Target, glyoxalase from *Sediminitomix flava*: MLDQRESIRPEIPRAVVRSNMTEAEQFQNKTLRPIAKMQHSLLIAVFQDYLEKKKHVVYHLSEKIFNEYLENTFAKDIAFRSHLKGLIIGHFTMEEYSFYISNNSEINKRITNLLKERLRSSREEFVK
Starting design, a nanobody, numbered like the target sequentially along the chain shown: QVQLVESGGGLAKPGGSLRLSCVATGTSVRMNELGWYRQAPGKDRELVAEIYPGDVTLYADSVKGRFTISRDDAKNAVYLQMSDLKSEDTAVYYCNIKEIYDLGGRLRVNDYWGQGTRVTVSS

The predicted pose of the binder on its target:
């Protein structure tokens, strides 16, 4: 039976799953990328609120400096990082969660990288 | 009224160290962009180091690995720790603060400069 949680996820045509990928790569394309796309607008809103509360003005920064800001923020602000990861992990099925806890280190790295890439590619949204 | 007061300049030997300080009044070093610039006789003013929100730092290639910019929010100050000094570091060093405001998505920048502190490096 199809888990209803999976049924609301968008298709990602370029996120193909192939037999020569590692299990973590397969999980990223099958599970993480669809969830990250689904959560995109919420991720933007959460980060906008973060910037406002911190009083960080970032939209005038060069691309290089903005990217370093994201790296520092994800590295140093554990509460923020955990909050964003929760928006992804909260959409796992129980089967997906079981895989996640068996592969924590690798999957956490992949989640963090996808979150950073989404924020990085949306730099123009942080002027509001 | 914003005022920036630099100190800590002076005479140093090659390989030596100096620590420049800049104390601000009338504005906050927290959440602003802070920088050190320098101007040697007969040359244009050039960037030495900047510090941004989130403690992101930028250094000129000529000082990378030798100089460190930092801030102390409690003392409302910005610092430049200078190590392994060279004769080409001889210049007047200026503190810079850019007050940056987001007024409904519109950037406003007020740019402030100190009077400078002289650094001379000679054998």
């Amino acid at each position: 039976m199809l888990d209803q949680r999976e049924s609301i996820r968008p298709e990602i045509p370029r996120a193909v799953v192939r037999s020569n990928m590692t299990e973590a790569e397969q999980f990223q394309n099958k599970t993480l990328r669809p969830i990250a796309k689904m959560q995109h607008s919420l991720l933007i809103a959460v980060f906008q609120d973060y910037l406002e509360k911190k009083k960080h003005v970032v939209y005038h920064l060069s691309e290089k400096i903005f990217n370093e800001y994201l790296e520092n923020t994800f590295a140093k602000d554990i509460a923020f990082r955990s909050h964003l990861k929760g928006l992804i992990i909260g959409h796992f099925t129980m089967e997906e969660y079981s895989f996640y806890i068996s592969n924590n280190s690798e999957i956490n790295k992949r989640i963090t990288n996808l979150l950073k890439e989404r924020l990085r590619s949306s730099r123009e949204e942080f002027v509001k | 009224q914003v005022q920036l007061v630099e100190s800590g300049g002076g005479l140093a030997k090659p390989g030596g160290s100096l620590r420049l300080s800049c104390v601000a009044t009338g504005t906050s070093v927290r959440m602003n962009e802070l920088g050190w610039y320098r101007q040697a006789p007969g040359k244009d003013r050039e960037l030495v180091a900047e510090i941004y929100p989130g403690d992101v730092t930028l250094y000129a290639d000529s000082v990378k690995g030798r100089f460190t910019i930092s801030r102390d929010d409690a003392k409302n100050a910005v610092y430049l720790q200078m190590s392994d000094l060279k004769s080409e570091d001889t210049a007047v060093y200026y503190c810079n603060i850019k007050e940056i405001y987001d007024l409904g998505g519109r950037l406003r920048v007020n740019d402030y400069w100190g009077q400078g502190t002289r650094v001379t490096v000679s054998s």

Every structure and every outcome described here comes from computation, not from a laboratory measurement, so whether any of these proteins really binds is unknown.

## Variant 1: Gly105

The reference is the starting design. The mutation is proline in place of Gly105, in the binder's CDR3. The model does not settle on a binding position for the reference, so no contact can be assigned to the glycine.

The modelled interface deteriorates, and the reference stays as it is. Proline has no dependable contacts either, so the contacts cannot explain the result. Proline is more rigid than glycine, and a stiffer loop may be part of the reason.

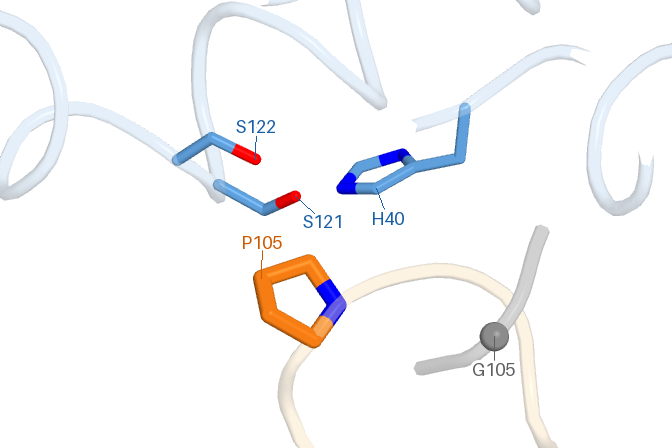
Proline in place of the binder's Gly105 (orange; old residue gray), with the old binder laid onto the new pose and the target's His40, Ser121 and Ser122 in blue. Here and below, any dashes link polar atoms that lie close in one sampled model; only those that persist from model to model count as bonds in the text.

## Variant 2: Gly54 and Asp102

Two mutations are made together: arginine in place of Gly54, in CDR2, and glutamate in place of Asp102, in CDR3. Neither original residue has a contact that can be relied on, because the reference still lacks a settled pose.

Again the modelled interface is worse than the reference, which is kept. The new side chains have no reliable placement, so the contacts offer no explanation, and the two mutations cannot be told apart.

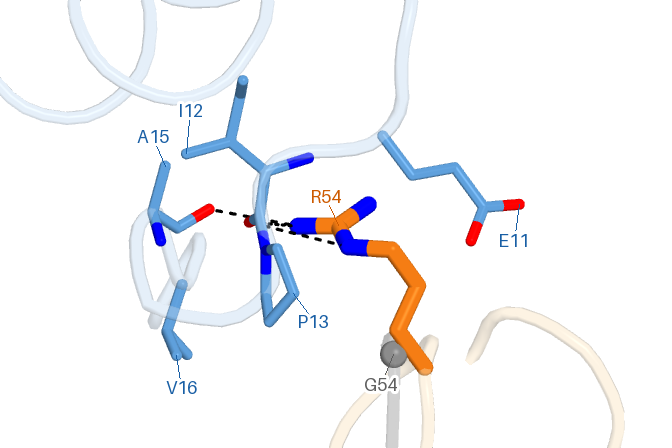
Arginine in place of the binder's Gly54, with the old binder laid onto the new pose and the target's Glu11, Ile12, Pro13, Ala15 and Val16 drawn.

## Variant 3: Met31

Isoleucine takes the place of Met31, in CDR1. The methionine, like the rest of the reference, has no assignable contact with the target.

This time the modelled interface improves, and the variant becomes the new reference, carrying Ile31 forward. The model now places the binder, with Ile31 against the target's Lys55. A likely reason is that a compact, nonpolar side chain sits well along the carbon chain of that lysine.

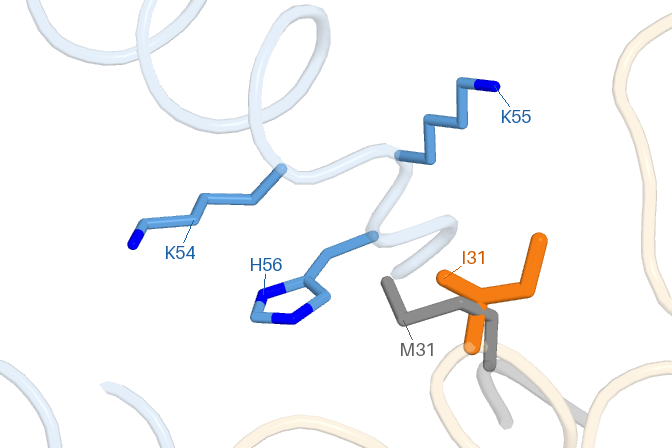
Isoleucine in place of the binder's Met31, near the target's Lys54, Lys55 and His56.

## Variant 4: Ile100

The mutation is valine in place of Ile100, in CDR3. In the reference, this isoleucine rests against the target's Val57 and His60.

The modelled interface holds level with the reference, which keeps Ile100. Valine touches the same two target residues, and elsewhere the backbone of the binder's Asp55 gains a hydrogen bond to the target's Asn72. The two side chains are both branched and nonpolar and differ little in size, which probably explains why so little changes.

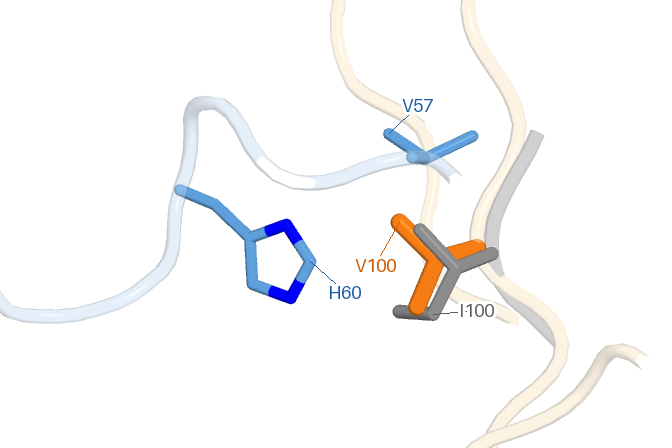
Valine in place of the binder's Ile100, beside the target's Val57 and His60.

## Variant 5: Pro53 and Gly54

Two neighbours in CDR2 change together: leucine in place of Pro53 and arginine in place of Gly54. The proline lies against the target's His56, while the backbone of Gly54 hydrogen-bonds to the target's Asn72.

The modelled interface deteriorates sharply, and the reference is retained. No settled position remains, so both contacts disappear. Arginine brings a positive charge to a part of the target that holds several lysines, which may count against it, but the variant does not show which mutation does the damage.

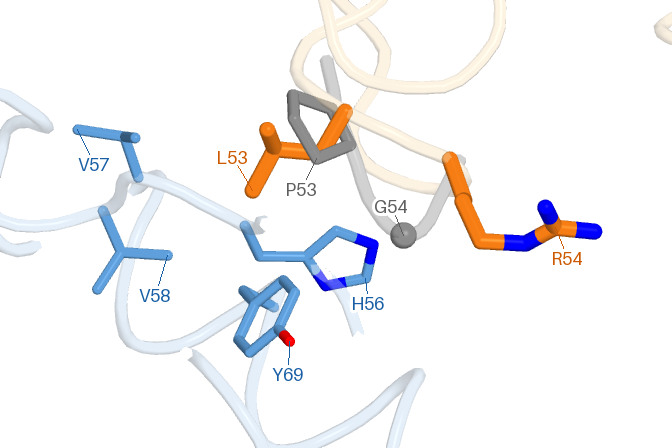
Leucine in place of the binder's Pro53 and arginine in place of Gly54, laid onto the earlier design's pose with the target's His56, Val57, Val58 and Tyr69.

## Variant 6: Arg106

Tyrosine replaces Arg106, in CDR3. The arginine makes only a light contact with the target's Tyr59.

A large deterioration of the modelled interface follows, so Arg106 stays in the reference. The binder loses its settled pose, and tyrosine has no dependable contact. So slight an original contact does not account for so large a drop. The arginine may matter in some way that the contacts do not show.

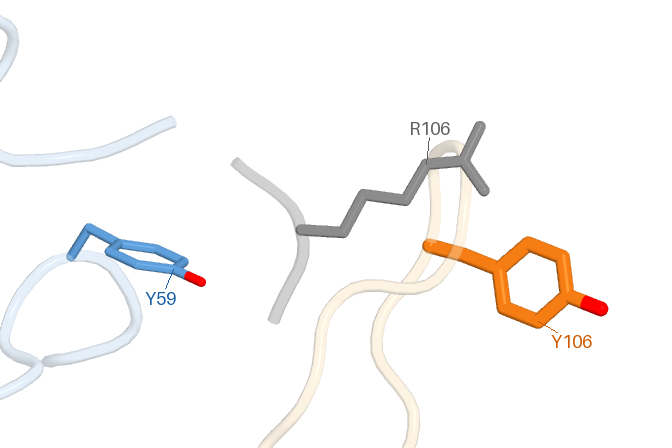
Tyrosine in place of the binder's Arg106, laid onto the earlier design's pose near the target's Tyr59.

## Variant 7: Pro53 and Leu107

Leucine in place of Pro53 is combined with methionine in place of Leu107, in CDR3. The proline touches the target's His56, and Leu107 lies against the target's Tyr59 and His60.

Compared with the reference, which is kept, the modelled interface is far worse. Neither new residue has a reliable position. Both replacements are nonpolar, so loss of greasy character is not the obvious cause. Each is more flexible than the residue it replaces, which may contribute, but the two effects remain entangled.

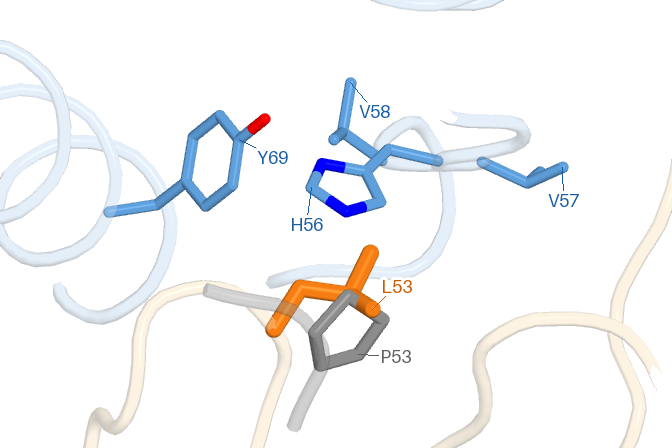
Leucine in place of the binder's Pro53, with the target's His56, Val57, Val58 and Tyr69.

## Variant 8: Tyr101

The mutation is glutamine in place of Tyr101, in CDR3. The tyrosine lightly touches the target's Tyr59.

The modelled interface deteriorates by a large margin, and the reference keeps Tyr101. Glutamine is left without a settled contact. It is polar and lacks the aromatic ring, which may be what is missed, although the light contact seen before does not explain the size of the loss.

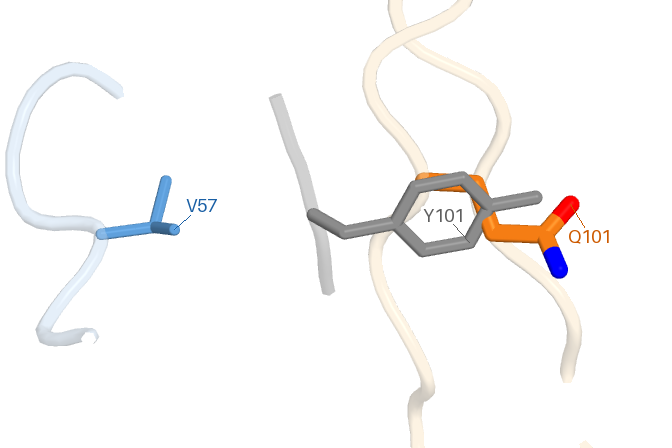
Glutamine in place of the binder's Tyr101, laid onto the earlier design's pose near the target's Val57.

## Variant 9: Gly54 and Ile100

Methionine in place of Gly54 is paired with valine in place of Ile100. The glycine contributes a backbone hydrogen bond to the target's Asn72, and the isoleucine rests against the target's Val57 and His60.

The modelled interface improves greatly, and both mutations pass into the new reference beside Ile31. Met54 keeps the backbone hydrogen bond and adds side-chain contacts with the target's His56, Tyr69, Asn72, Thr73 and Lys76. Val100 touches the same residues as Ile100 did. Because valine alone made no difference against the same reference, the gain probably comes mostly from methionine, whose long, uncharged side chain covers surface that glycine cannot reach.

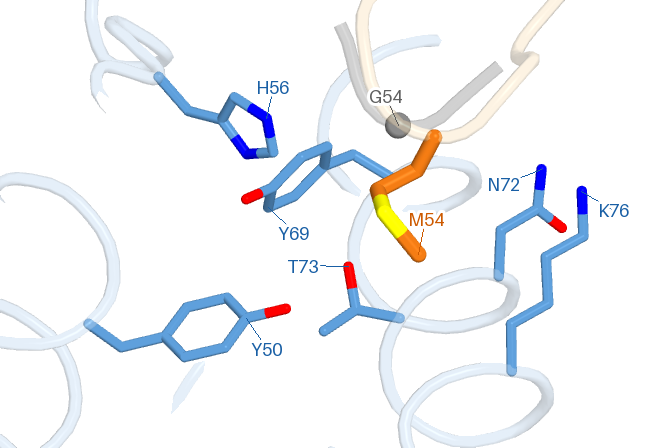
Methionine in place of the binder's Gly54, with the target's Tyr50, His56, Tyr69, Asn72, Thr73 and Lys76.

## Variant 10: Val56 and Arg106

Two mutations come together: lysine in place of Val56, in CDR2, and histidine in place of Arg106. The valine packs among the target's Ile65, Glu68 and Tyr69, while the arginine only grazes Tyr59.

The modelled interface collapses relative to the reference, which does not change. Neither replacement has a dependable contact. Lysine's charge probably suits the nonpolar surroundings of Ile65 poorly, even with Glu68 nearby, but the share belonging to histidine is unknown.

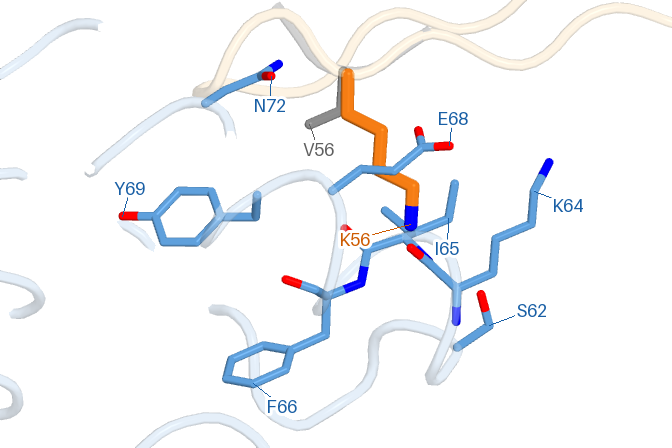
Lysine in place of the binder's Val56, laid onto the earlier design's pose with the target's Ser62, Lys64, Ile65, Phe66, Glu68, Tyr69 and Asn72.

## Variant 11: Glu33

Leucine takes the place of Glu33, in CDR1. The glutamate hydrogen-bonds to the target's His60.

Against the reference, the modelled interface is much worse, and Glu33 is retained. Leu33 keeps only a slight contact with His60. The likely reason is simple: leucine's side chain cannot form a hydrogen bond.

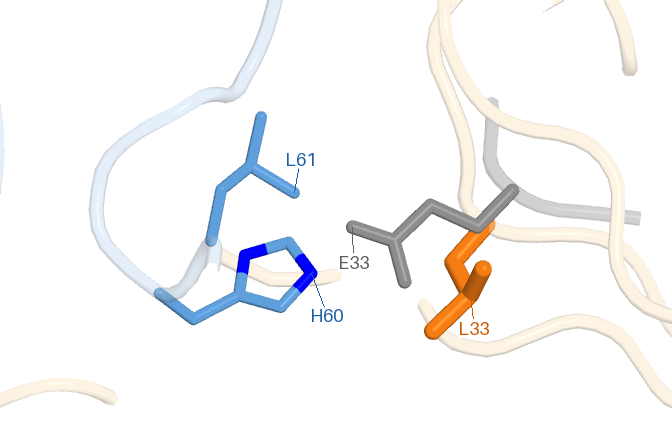
Leucine in place of the binder's Glu33, near the target's His60 and Leu61.

## Variant 12: Ile31

The mutation is tryptophan in place of Ile31, the CDR1 residue that lies against the target's Lys55.

The result is a severe deterioration of the modelled interface, and the reference keeps its isoleucine. The contact with Lys55 is no longer reliably placed. Tryptophan is much larger than isoleucine, and the space here may not accommodate it.

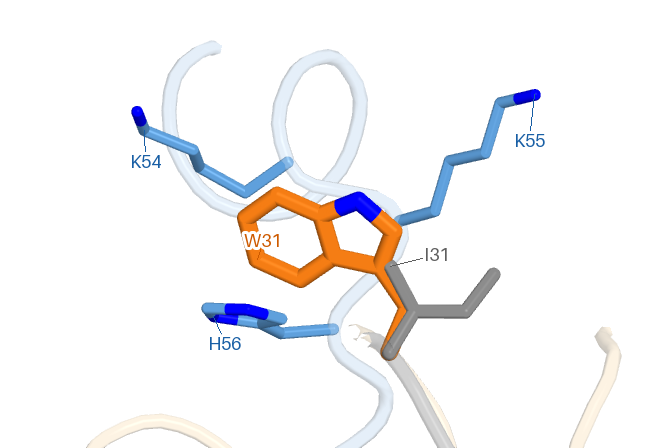
Tryptophan in place of the binder's Ile31, laid onto the earlier design's pose with the target's Lys54, Lys55 and His56.

## Variant 13: Tyr101 and Leu107

Two CDR3 residues change: glycine in place of Tyr101 and threonine in place of Leu107. The tyrosine lightly touches the target's Val57 and Tyr59, and the leucine lies against Tyr59 and His60.

The modelled interface falls far below the reference, which stands. Neither new residue is settled against the target. Both mutations remove nonpolar surface, a plausible cause, though their separate effects cannot be read from this pair.

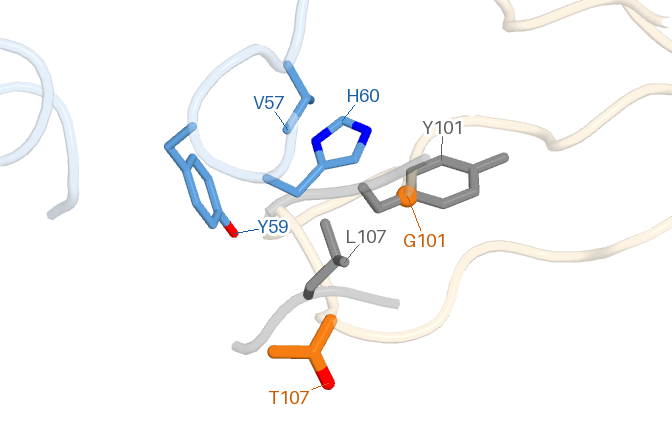
Glycine in place of the binder's Tyr101 and threonine in place of Leu107, laid onto the earlier design's pose with the target's Val57, Tyr59 and His60.

## Variant 14: Tyr52

Arginine replaces Tyr52, in CDR2. The tyrosine packs against the target's Leu61 and Ile65.

With this change the modelled interface deteriorates greatly, so the reference is unchanged. Arginine has no reliable contact. A charged side chain is probably a poor partner for two nonpolar ones.

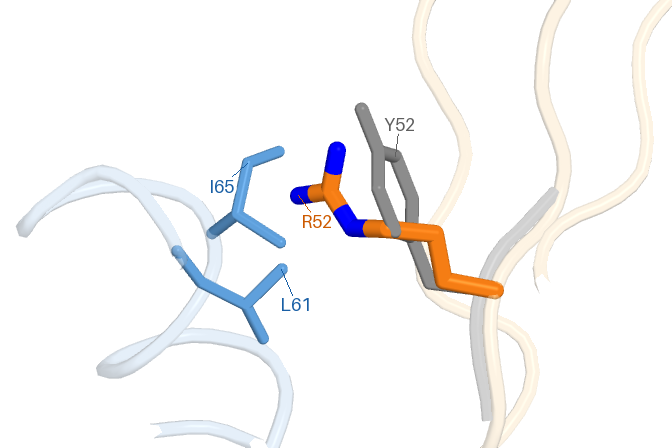
Arginine in place of the binder's Tyr52, laid onto the earlier design's pose beside the target's Leu61 and Ile65.

## Variant 15: Tyr52 and Gly105

Valine in place of Tyr52 is combined with tyrosine in place of Gly105. Tyr52 covers the target's Leu61 and Ile65, and Gly105 lightly touches Tyr59 and Lys128.

The reference again remains, as the modelled interface is far worse. Both contacts lose their settled placement. Valine is nonpolar but much smaller than tyrosine, while position 105 gains a bulky ring. Either change could be responsible.

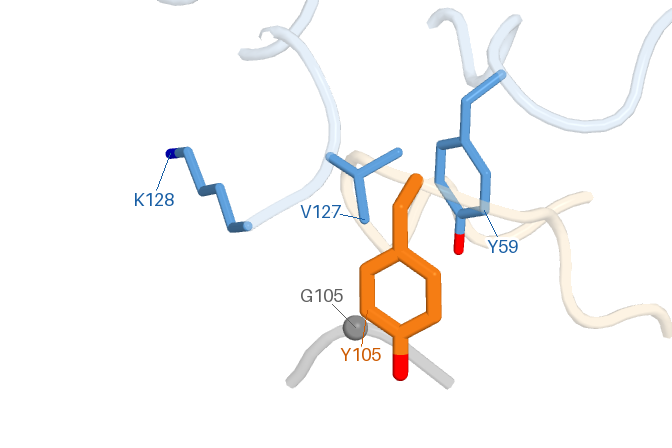
Tyrosine in place of the binder's Gly105, laid onto the earlier design's pose with the target's Tyr59, Val127 and Lys128.

## Variant 16: Ser28 and Arg30

Two CDR1 mutations are made together: aspartate in place of Ser28 and serine in place of Arg30. Ser28 has no lasting contact with the target, and Arg30 only brushes Lys54.

The modelled interface improves, and both mutations join the reference. Neither Asp28 nor Ser30 makes a lasting contact, so direct contacts do not explain the gain. Charge may: the pair removes a positive charge and adds a negative one near a target surface with several lysines. The two contributions are not separated.

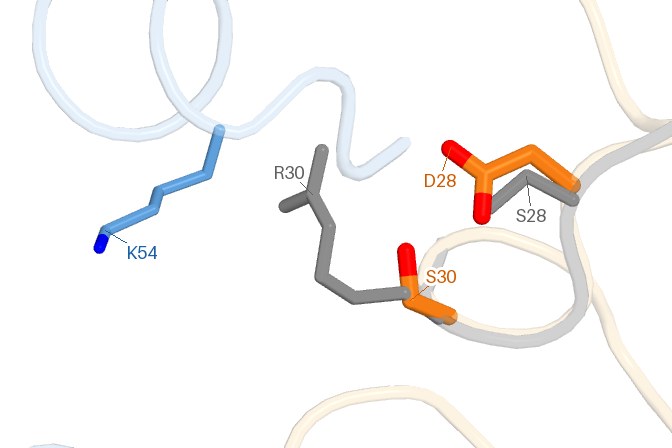
Aspartate in place of the binder's Ser28 and serine in place of Arg30, near the target's Lys54.

## Variant 17: Ile31 and Val56

Phenylalanine in place of Ile31 is paired with isoleucine in place of Val56. Ile31 lies against the target's Lys55, and Val56 packs among Ile65, Glu68 and Tyr69.

The modelled interface deteriorates strongly, and the reference is kept. Both new residues touch the same target residues as before, but the binder's Asp102 loses its contact with the target's Val57. These contacts do not explain so large a drop. Both side chains are bigger than the originals, and the extra bulk may disturb the fit.

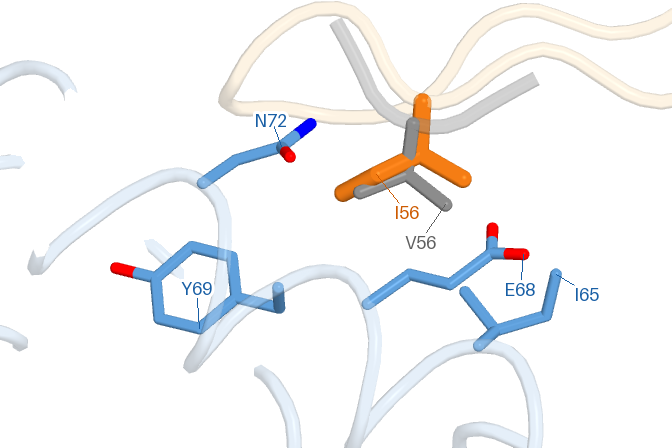
Isoleucine in place of the binder's Val56, with the target's Ile65, Glu68, Tyr69 and Asn72.

## The best design

The best design is the reference that emerged from variant 16. It carries Asp28, Ser30, Ile31, Met54 and Val100, and its modelled interface is far better than that of the starting design, with a clearly settled pose.

Best design: QVQLVESGGGLAKPGGSLRLSCVATGTDVSINELGWYRQAPGKDRELVAEIYPMDVTLYADSVKGRFTISRDDAKNAVYLQMSDLKSEDTAVYYCNIKEVYDLGGRLRVNDYWGQGTRVTVSS

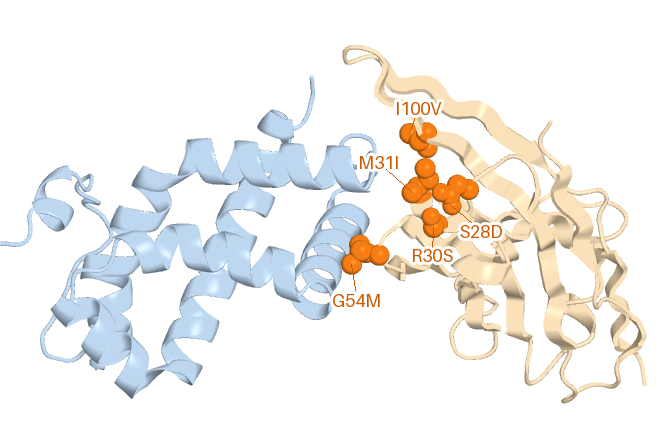
The whole complex, with the target in pale blue, the binder in pale orange and the side chains that differ from the starting design as orange spheres.

## What this target wants from a binder

The predictions favor a binder that covers the target's loop from Lys55 to Leu61 and the neighbouring helix from Ile65 to Lys76.

CDR2 carries much of this. Position 52 favors tyrosine over Leu61 and Ile65; arginine fails there in the model, and valine does so alongside another mutation. Position 54 favors a long, uncharged side chain such as methionine, while arginine fares badly in both variants that include it, each time with a second mutation. Val56 suits the nonpolar pocket around Ile65 and Tyr69; lysine and isoleucine both accompany large losses, but neither was tried alone. Pro53 is best left in place, with the same doubt. Asp55, never varied, forms a predicted salt bridge with Lys76.

In CDR1, position 31 favors compact isoleucine against Lys55 and does not tolerate tryptophan. Glu33 is needed for its hydrogen bond to His60. Less positive charge around positions 28 and 30 appears to help.

In CDR3, position 100 accepts valine or isoleucine equally. Leu107 lies against Tyr59 and His60, and both variants that change it, always with a partner, do much worse. Tyr101 and Arg106 touch the target only lightly, yet replacing either one alone is costly. Asp102 hydrogen-bonds to Tyr59, and Gly105 pairs backbone to backbone with Lys128, so both are sensible to keep.

The main things to avoid are positive charge facing the nonpolar patch or the lysines, oversized side chains at position 31, and changes to CDR3 residues merely because their contacts look slight.